User: The target is glycine cleavage system H protein: TIHFTTFVCIYKHIKMNIPAELKYTKDHEWIRIDGDIATVGITDFAQGELGDIVYVEVETVDETLAQEEVFGTVEAVKTVSDLFLPLTGEIVEFNEALEDEPEKVNTDPYGEGWMIKIKFNDASEVDGLLSADDYKELIGA
The starting minibinder is: LSREEIIAGLREAYREVREYRKRLLREYLRRGISPKEFRRRTPLSKRRRLPAAIARIFRRRLQ

Predicted starting complex, target first:
């Protein structure tokens, strides 16, 4: 039998890697909503699957793109992945720290590893994003 | 080379690619070509292949 304390420690490790307050996509982006601004990056699960990130390319700042449109790419040692816009909107900022320190995506995916900020205007699209619990089910966590 | 040295070399090579693309974009903008048209004419995947100096670092597209 597992002691409650042991289960809570295991549970906290798993749950702390998928913050409850964020929204998610099936393509492993996370979204933090603050008013009409959404901050976007890739999840801890995604960075683990990709491995060491060597390059993040976003050339779409100041452009308005549609939900699910490719806004950039992330390159790891063994693979390249497209990044998909989670909400229709204008990309207003790219995290320029990633130009010199792309490893922040690996070491702090939900903090310093953020990638873009979107100014969005269709709140109904937010309702279609995955909750943390939905995302856990998606990745089998 | 250690794994960390290989990763650092890749990151440095991509910094050079990024700086080159920034210069190229400035030239395109001077000629009245929009950033969207720039990306269409110079797609990243074909123009950002790694420099020969790090050619032993292998990228494979997994399916």
């Amino acid at each position: 039998t597992i002691h409650f304390t042991t289960f809570v420690c295991i549970y906290k490790h798993i749950k702390m890697n998928i913050p409850a307050e964020l929204k998610y996509t099936k393509d492993h982006e996370w979204i933090r909503i603050d008013g009409d601004i959404a901050t976007v990056g890739i999840t801890d699960f995604a960075q683990g699957e990709l491995g060491d990130i060597v390059y993040v390319e976003v050339e779409t700042v100041d452009e308005t793109l549609a939900q699910e449109e490719v806004f950039g790419t992330v390159e790891a040692v063994k693979t390249v992945s497209d990044l998909f816009l989670p909400l229709t909107g204008e990309i207003v900022e790219f995290n320029e720290a990633l130009e010199d320190e792309p490893e922040k995506v690996n070491t702090d995916p939900y903090g310093e590893g953020w990638m873009i900020k979107i100014k969005f205007n269709d709140a109904s699209e937010v309702d279609g994003l995955l909750s943390a619990d939905d995302y856990k089910e998606l990745i089998g966590a | 080379l250690s794994r960390e040295e290989i990763i650092a070399g890749l990151r440095e090579a991509y910094r050079e690619v990024r700086e080159y693309r920034k210069r190229l974009l400035r030239e395109y903008l001077r000629r009245g070509i929009s950033p969207k048209e720039f990306r269409r004419r110079t797609p990243l995947s074909k123009r950002r292949r790694l420099p020969a100096a790090i050619a032993r670092i292998f990228r494979r597209r997994l399916q």
How does it sit?

Advisor: Its first helix lies across an acidic surface. Binder Ile7, Leu10 and Tyr14 cover a patch around target Val54, Tyr55 and Val77, while arginines and a lysine pair with surrounding carboxylates. The other two helices reach target Glu57, Glu59 and Glu63. All structures and binding effects here are computed, and would take experiments to confirm.

User: What about changing binder arginine 11 and lysine 22 to glutamine?

Advisor: Arg11 hydrogen-bonds to the target's Ile53 backbone, rests against Val54 and Pro102, and pairs with Glu103; Lys22 pairs with target Glu99. The mutant underperforms in silico. It has no reliable pose, but losing two salt bridges is a plausible cause.

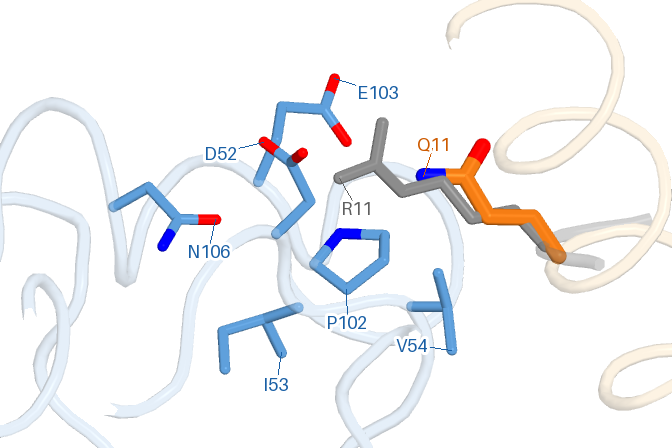
Arginine 11 (gray) to glutamine (orange), with target residues including Ile53 and Glu103 in blue. Throughout, dashed lines are the polar contacts of just the one model drawn; the discussion ignores those that don't recur across predictions.

User: Leucine 10 to methionine, lysine 22 and phenylalanine 38 to leucine, and arginine 60 to tyrosine?

Advisor: Leu10 contacts target Val54 and Val77, and Lys22 pairs with Glu99; Phe38 grazes target Glu59, and Arg60 skims Lys78 and Thr79. This underperforms the parent in silico. Its placement is uncertain, though altered packing or lost charge could contribute.

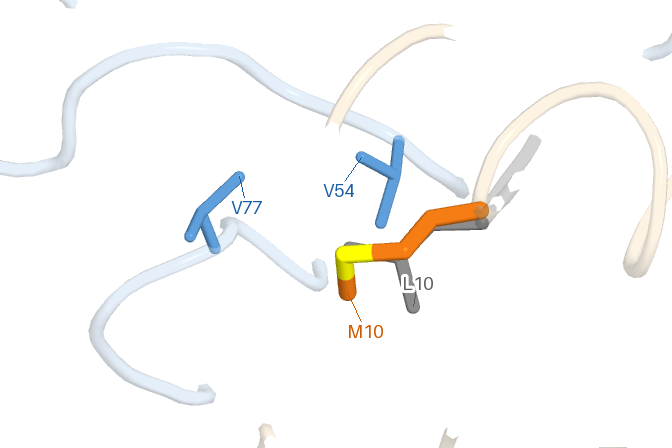
Leucine 10 to methionine, beside target Val54 and Val77.

User: Arginine 11 to aspartate and arginine 18 to methionine?

Advisor: Arg11 pairs with target Glu103, while Arg18 lies against target Tyr55 and bonds to the Glu99 backbone. In silico, the mutant underperforms. No dependable pose emerges; aspartate may repel the glutamate that arginine attracts.

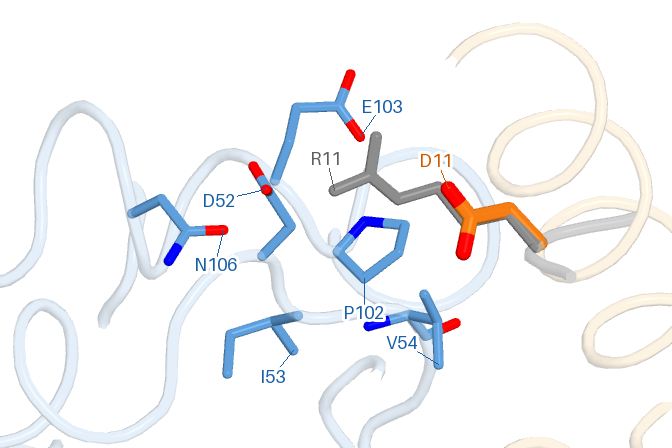
Arginine 11 to aspartate, overlaid on the parent's pose near target Val54 and Glu103.

User: Arginine 15 to tyrosine and proline 35 to glutamate?

Advisor: Arg15 bonds to the target's Asp100 backbone, and Pro35 brushes target Glu63. This pair underperforms in silico. The new contacts are unclear, but both mutations make the binder less positive, which probably suits this surface poorly.

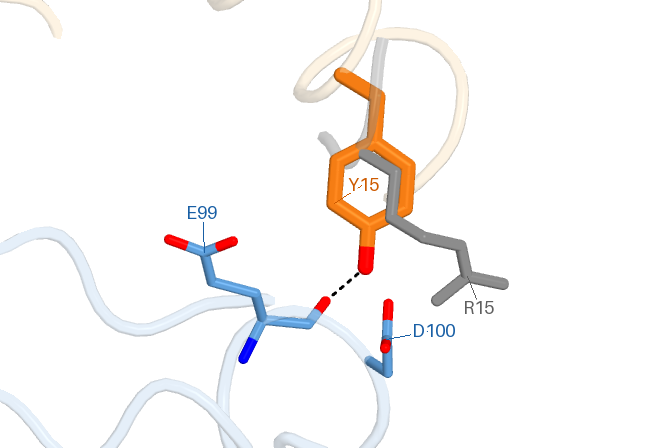
Arginine 15 to tyrosine, beside target Glu99 and Asp100.

User: Isoleucine 7 to phenylalanine, arginine 18 to glutamine and arginine 60 to serine?

Advisor: Ile7 sits against target Asp52 and Val77, Arg18 against Tyr55 and Glu99, and Arg60 is peripheral. The combination underperforms in silico, without a trustworthy pose. Crowding at position 7 or shorter reach at 18 might be responsible.

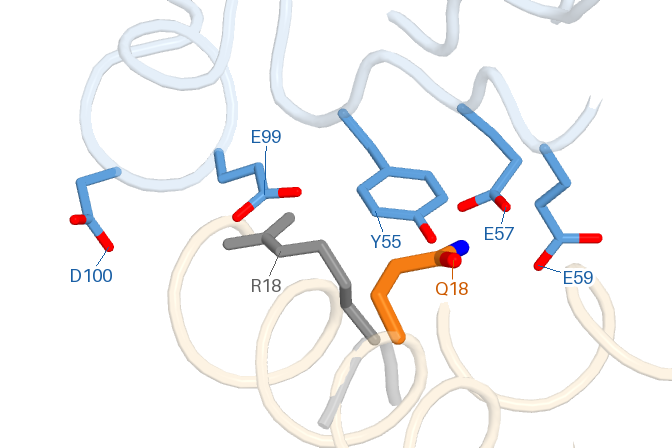
Arginine 18 to glutamine, overlaid on the parent's pose near target Tyr55 and Glu99.

User: Arginine 11 to histidine, arginine 15 to glutamate and arginine 18 to isoleucine?

Advisor: These arginines bond to the target backbone at Ile53, Asp100 and Glu99, respectively. Replacing them underperforms in silico. The arrangement is unresolved, but the shorter side chains probably cannot reproduce those bonds.

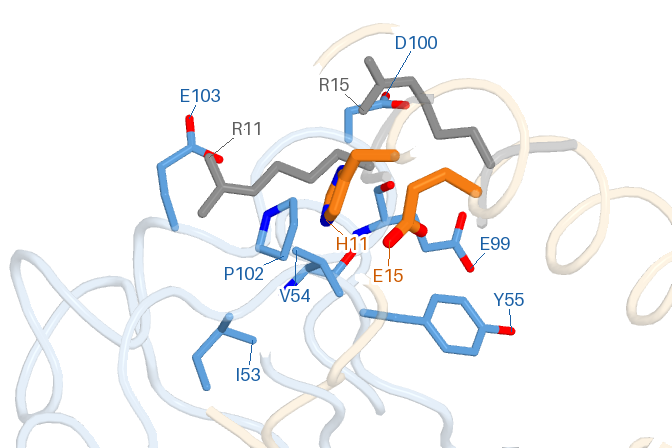
Arginine 11 to histidine and arginine 15 to glutamate, overlaid on the parent's pose near target Asp100 and Glu103.

User: Arginine 3 to serine, isoleucine 7 to tyrosine, arginine 18 to glutamate and phenylalanine 58 to alanine?

Advisor: Arg3 pairs with target Asp52, which Ile7 also touches. Arg18 meets target Tyr55 and Glu99, and Phe58 grazes Val77. The mutant underperforms in silico and cannot be placed confidently. Lost attraction and repulsion near target Glu99 are possible reasons.

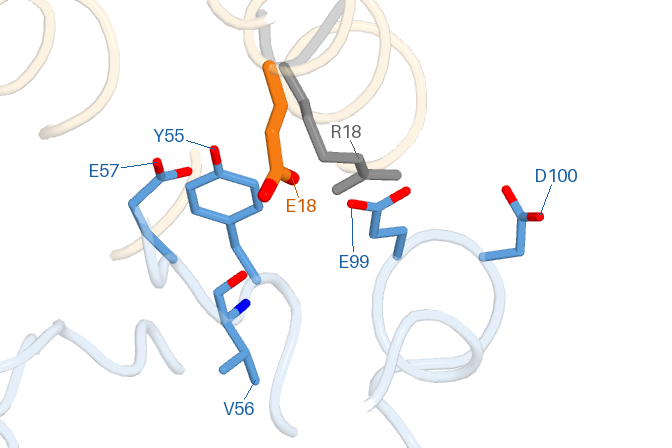
Arginine 18 to glutamate, overlaid on the parent's pose near target Tyr55 and Glu99.

User: Leucine 10 to valine and lysine 36 to leucine?

Advisor: Leu10 covers target Val54 and Val77; Lys36 only just reaches target Glu63. In silico this underperforms, leaving the pose uncertain. Valine may fit the hydrophobic patch less well, and leucine removes a positive charge.

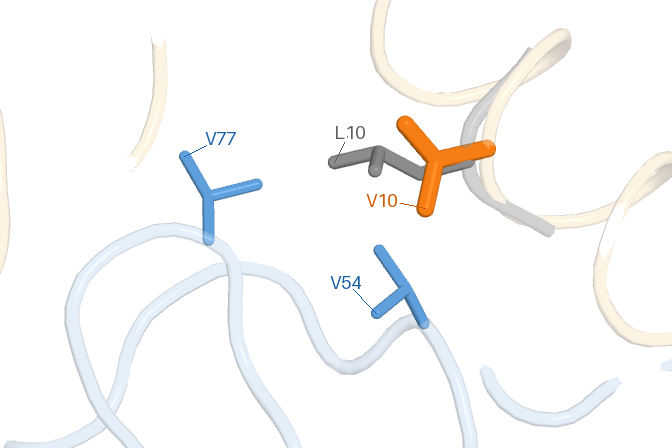
Leucine 10 to valine, beside target Val54 and Val77.

User: Proline 35 to glutamine and arginine 49 to tyrosine?

Advisor: Pro35 brushes target Glu63, and Arg49 has no lasting contact. This mutant outperforms in silico and becomes the parent. Gln35 hydrogen-bonds to target Glu63 and the backbone of Glu59 and Val61, while Tyr49 has no steady partner. The new bonds, which proline's side chain cannot make, probably outweigh the loss of binder Leu44's contact with target Glu57 and Arg48's bond to Thr73.

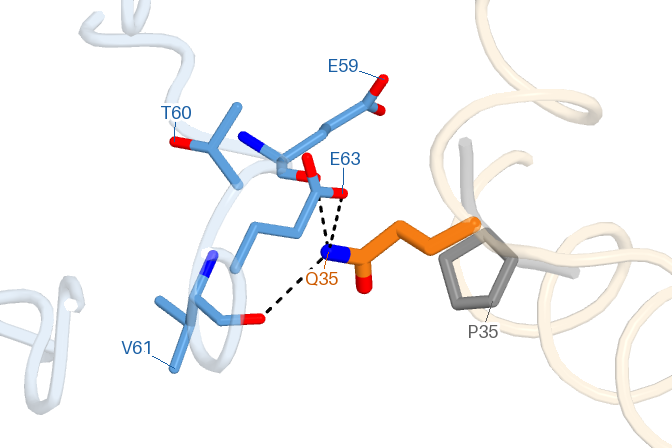
Proline 35 to glutamine, beside target Glu59, Val61 and Glu63.

User: Lysine 22 to leucine and phenylalanine 38 to isoleucine?

Advisor: Lys22 pairs with target Glu99, and Phe38 skims Glu59. The mutant underperforms the new parent in silico by a wide margin. No reliable pose is available, but leucine cannot keep the salt bridge, and losing the ring may also matter.

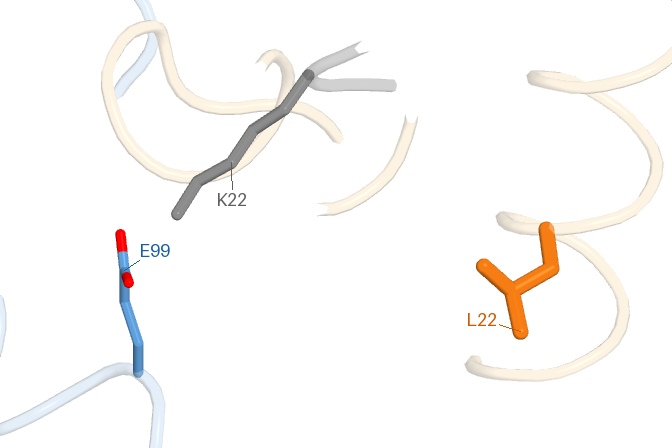
Lysine 22 to leucine, overlaid on the parent's pose near target Glu99.

User: Isoleucine 7 to phenylalanine and arginine 18 to valine?

Advisor: Ile7 touches target Asp52 and Val77; Arg18 lies on target Tyr55 and now also forms a salt bridge with Glu99. This greatly underperforms in silico. Its contacts are uncertain, though valine lacks arginine's reach and charge, and phenylalanine may be too bulky.

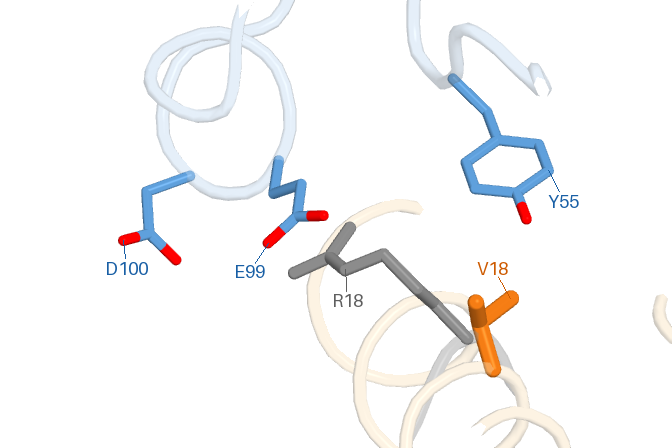
Arginine 18 to valine, overlaid on the parent's pose near target Tyr55 and Glu99.

User: Glutamate 19 to arginine, leucine 24 to glutamate and phenylalanine 38 to tryptophan?

Advisor: Glu19 sits near the like-charged target Glu99, Leu24 has no steady contact, and Phe38 grazes target Glu59. The trio outperforms in silico and is carried forward. Trp38 rests against Glu59, while Arg19 and Glu24 find no regular partner and binder Arg18 loses its salt bridge. Relieved repulsion, the larger ring or both could explain the gain.

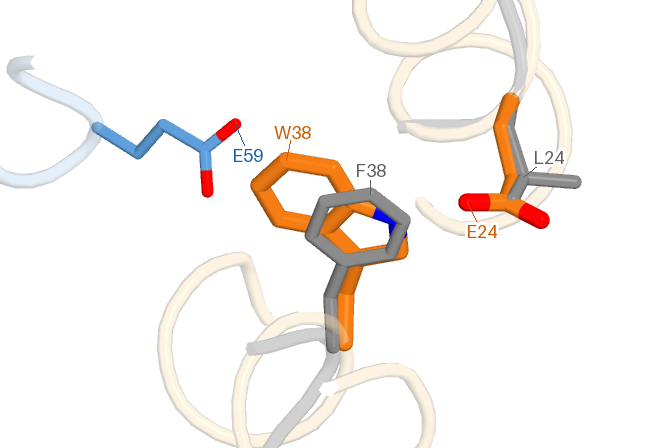
Phenylalanine 38 to tryptophan and leucine 24 to glutamate, with target Glu59.

User: Lysine 36 to arginine, leucine 44 to glycine, and proline 51 and isoleucine 54 to leucine?

Advisor: Only Lys36 consistently touches the target, at Glu63. In silico the mutant outperforms, becoming the parent. Arg36 forms a salt bridge with Glu63, the other three make no steady contact, and binder Arg15 loses its packing against target Glu99. The bridge may explain the gain, although changes within the third helix could contribute.

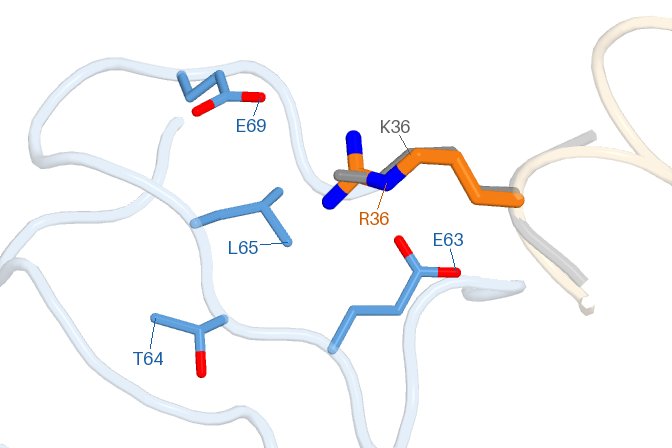
Lysine 36 to arginine, beside target Glu63 and Glu69.

User: Leucine 10 to tyrosine, arginine 36 to glycine, arginine 39 to glutamate and lysine 46 to tyrosine?

Advisor: Leu10 touches target Val54, both arginines pair with target Glu63, and Lys46 bridges target Glu57 and Glu75. This underperforms heavily in silico, with no dependable pose. Removing three positive charges and adding a negative one likely spoils the electrostatic match.

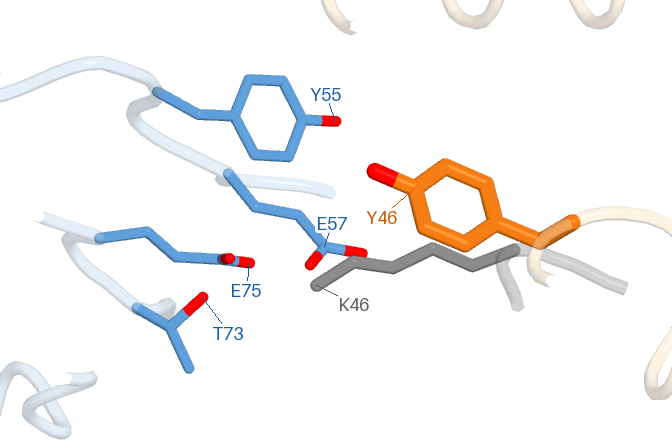
Lysine 46 to tyrosine, beside target Glu57 and Glu75.

User: Arginine 36 to tyrosine and arginine 39 to histidine?

Advisor: Both pair with target Glu63, and Arg39 also bonds to the Glu59 backbone. The mutant greatly underperforms in silico. His39 touches and hydrogen-bonds to Glu59, but Tyr36 has no steady partner, and binder Gln35 loses its bond to target Val61. Losing both bridges to Glu63 is the likely cost.

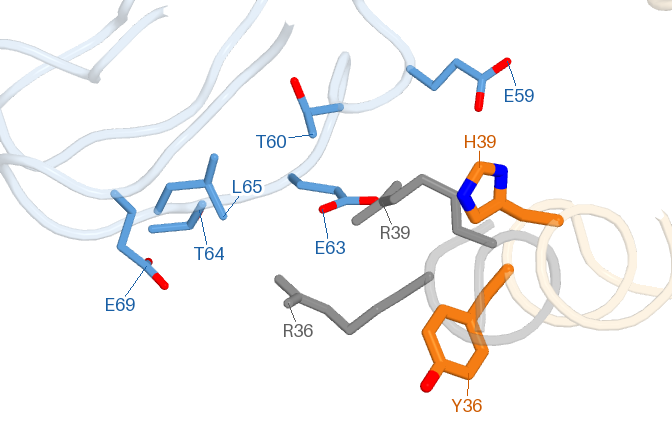
Arginine 39 to histidine and arginine 36 to tyrosine, beside target Glu59 and Glu63.

User: Arginine 31 to glutamine, glutamine 35 to proline and lysine 46 to arginine?

Advisor: Arg31 has no lasting contact, Gln35 bonds to target Glu59, Val61 and Glu63, and Lys46 bridges target Glu57 and Glu75. This underperforms in silico. Gln31 remains unengaged, Pro35 merely brushes Glu63, and Arg46 keeps Glu57 but loses Glu75. Either the missing hydrogen bonds or the missing bridge could be responsible.

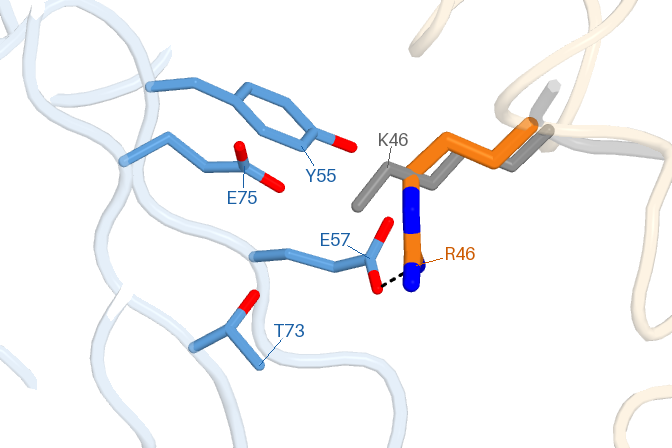
Lysine 46 to arginine, beside target Glu57 and Glu75.

User: Arginine 15 to tyrosine, glutamine 35 to aspartate and arginine 39 to glutamine?

Advisor: Arg15 bonds to target Asp100, while Gln35 and Arg39 hold the target's stretch from Glu59 to Glu63. In silico, the mutant underperforms by a large margin. Its pose is unresolved, but removing two arginines and putting aspartate near glutamates probably both hurt.

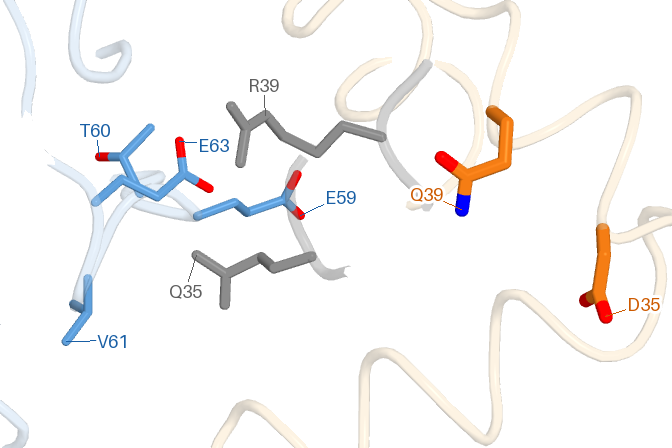
Glutamine 35 to aspartate and arginine 39 to glutamine, overlaid on the parent's pose near target Glu59 and Glu63.

User: Arginine 11 to phenylalanine and tryptophan 38 to arginine?

Advisor: Arg11 engages target Ile53, Val54, Pro102 and Glu103; Trp38 rests on target Glu59. This underperforms sharply in silico and has no reliable placement. Phenylalanine cannot supply Arg11's polar bonds, and the added charge at 38 apparently does not compensate.

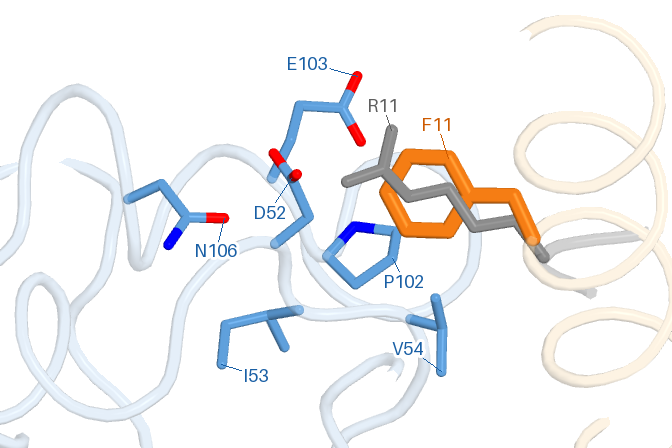
Arginine 11 to phenylalanine, overlaid on the parent's pose near target Ile53 and Glu103.

User: Which design comes out best?

Advisor: The parent that introduces Arg36, Gly44, Leu51 and Leu54: LSREEIIAGLREAYREVRRYRKRELREYLRRGISQREWRRRTPGSKRRYLLAALARIFRRRLQ
It also inherits Gln35, Tyr49, Arg19, Glu24 and Trp38. It far outperforms the start in silico, with a confidently predicted interface.

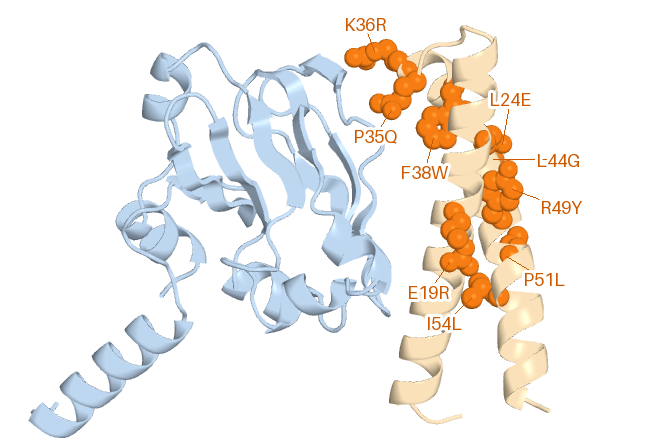
The final complex, with the target pale blue, the binder pale orange and side chains that differ from the start as orange spheres.

User: What does this target want from a binder?

Advisor: The predictions favor long, positive side chains around a small hydrophobic patch. On the first helix, aliphatic Ile7 and Leu10 cover target Val77 and Val54, and Tyr14 adds ring packing and a hydrogen bond to target Glu75. Binder Arg11, Arg15 and Arg18 bond to the target backbone, while Arg3, Arg11, Arg21 and Lys22 pair with target Asp52, Glu103, Glu59 and Glu99, respectively.

On the second helix, they favor a neutral amide at 35, a large aromatic ring at 38 and arginines at 36 and 39, all facing the target's Glu59 to Glu63 stretch. On the third, lysine at 46 reaches both target Glu57 and Glu75.

They disfavor acidic residues facing the target's carboxylates, neutral replacements for the contacting arginines and lysines, and reshaping positions 7 and 10. Every mutant combines several mutations, so these preferences at individual positions remain inferences.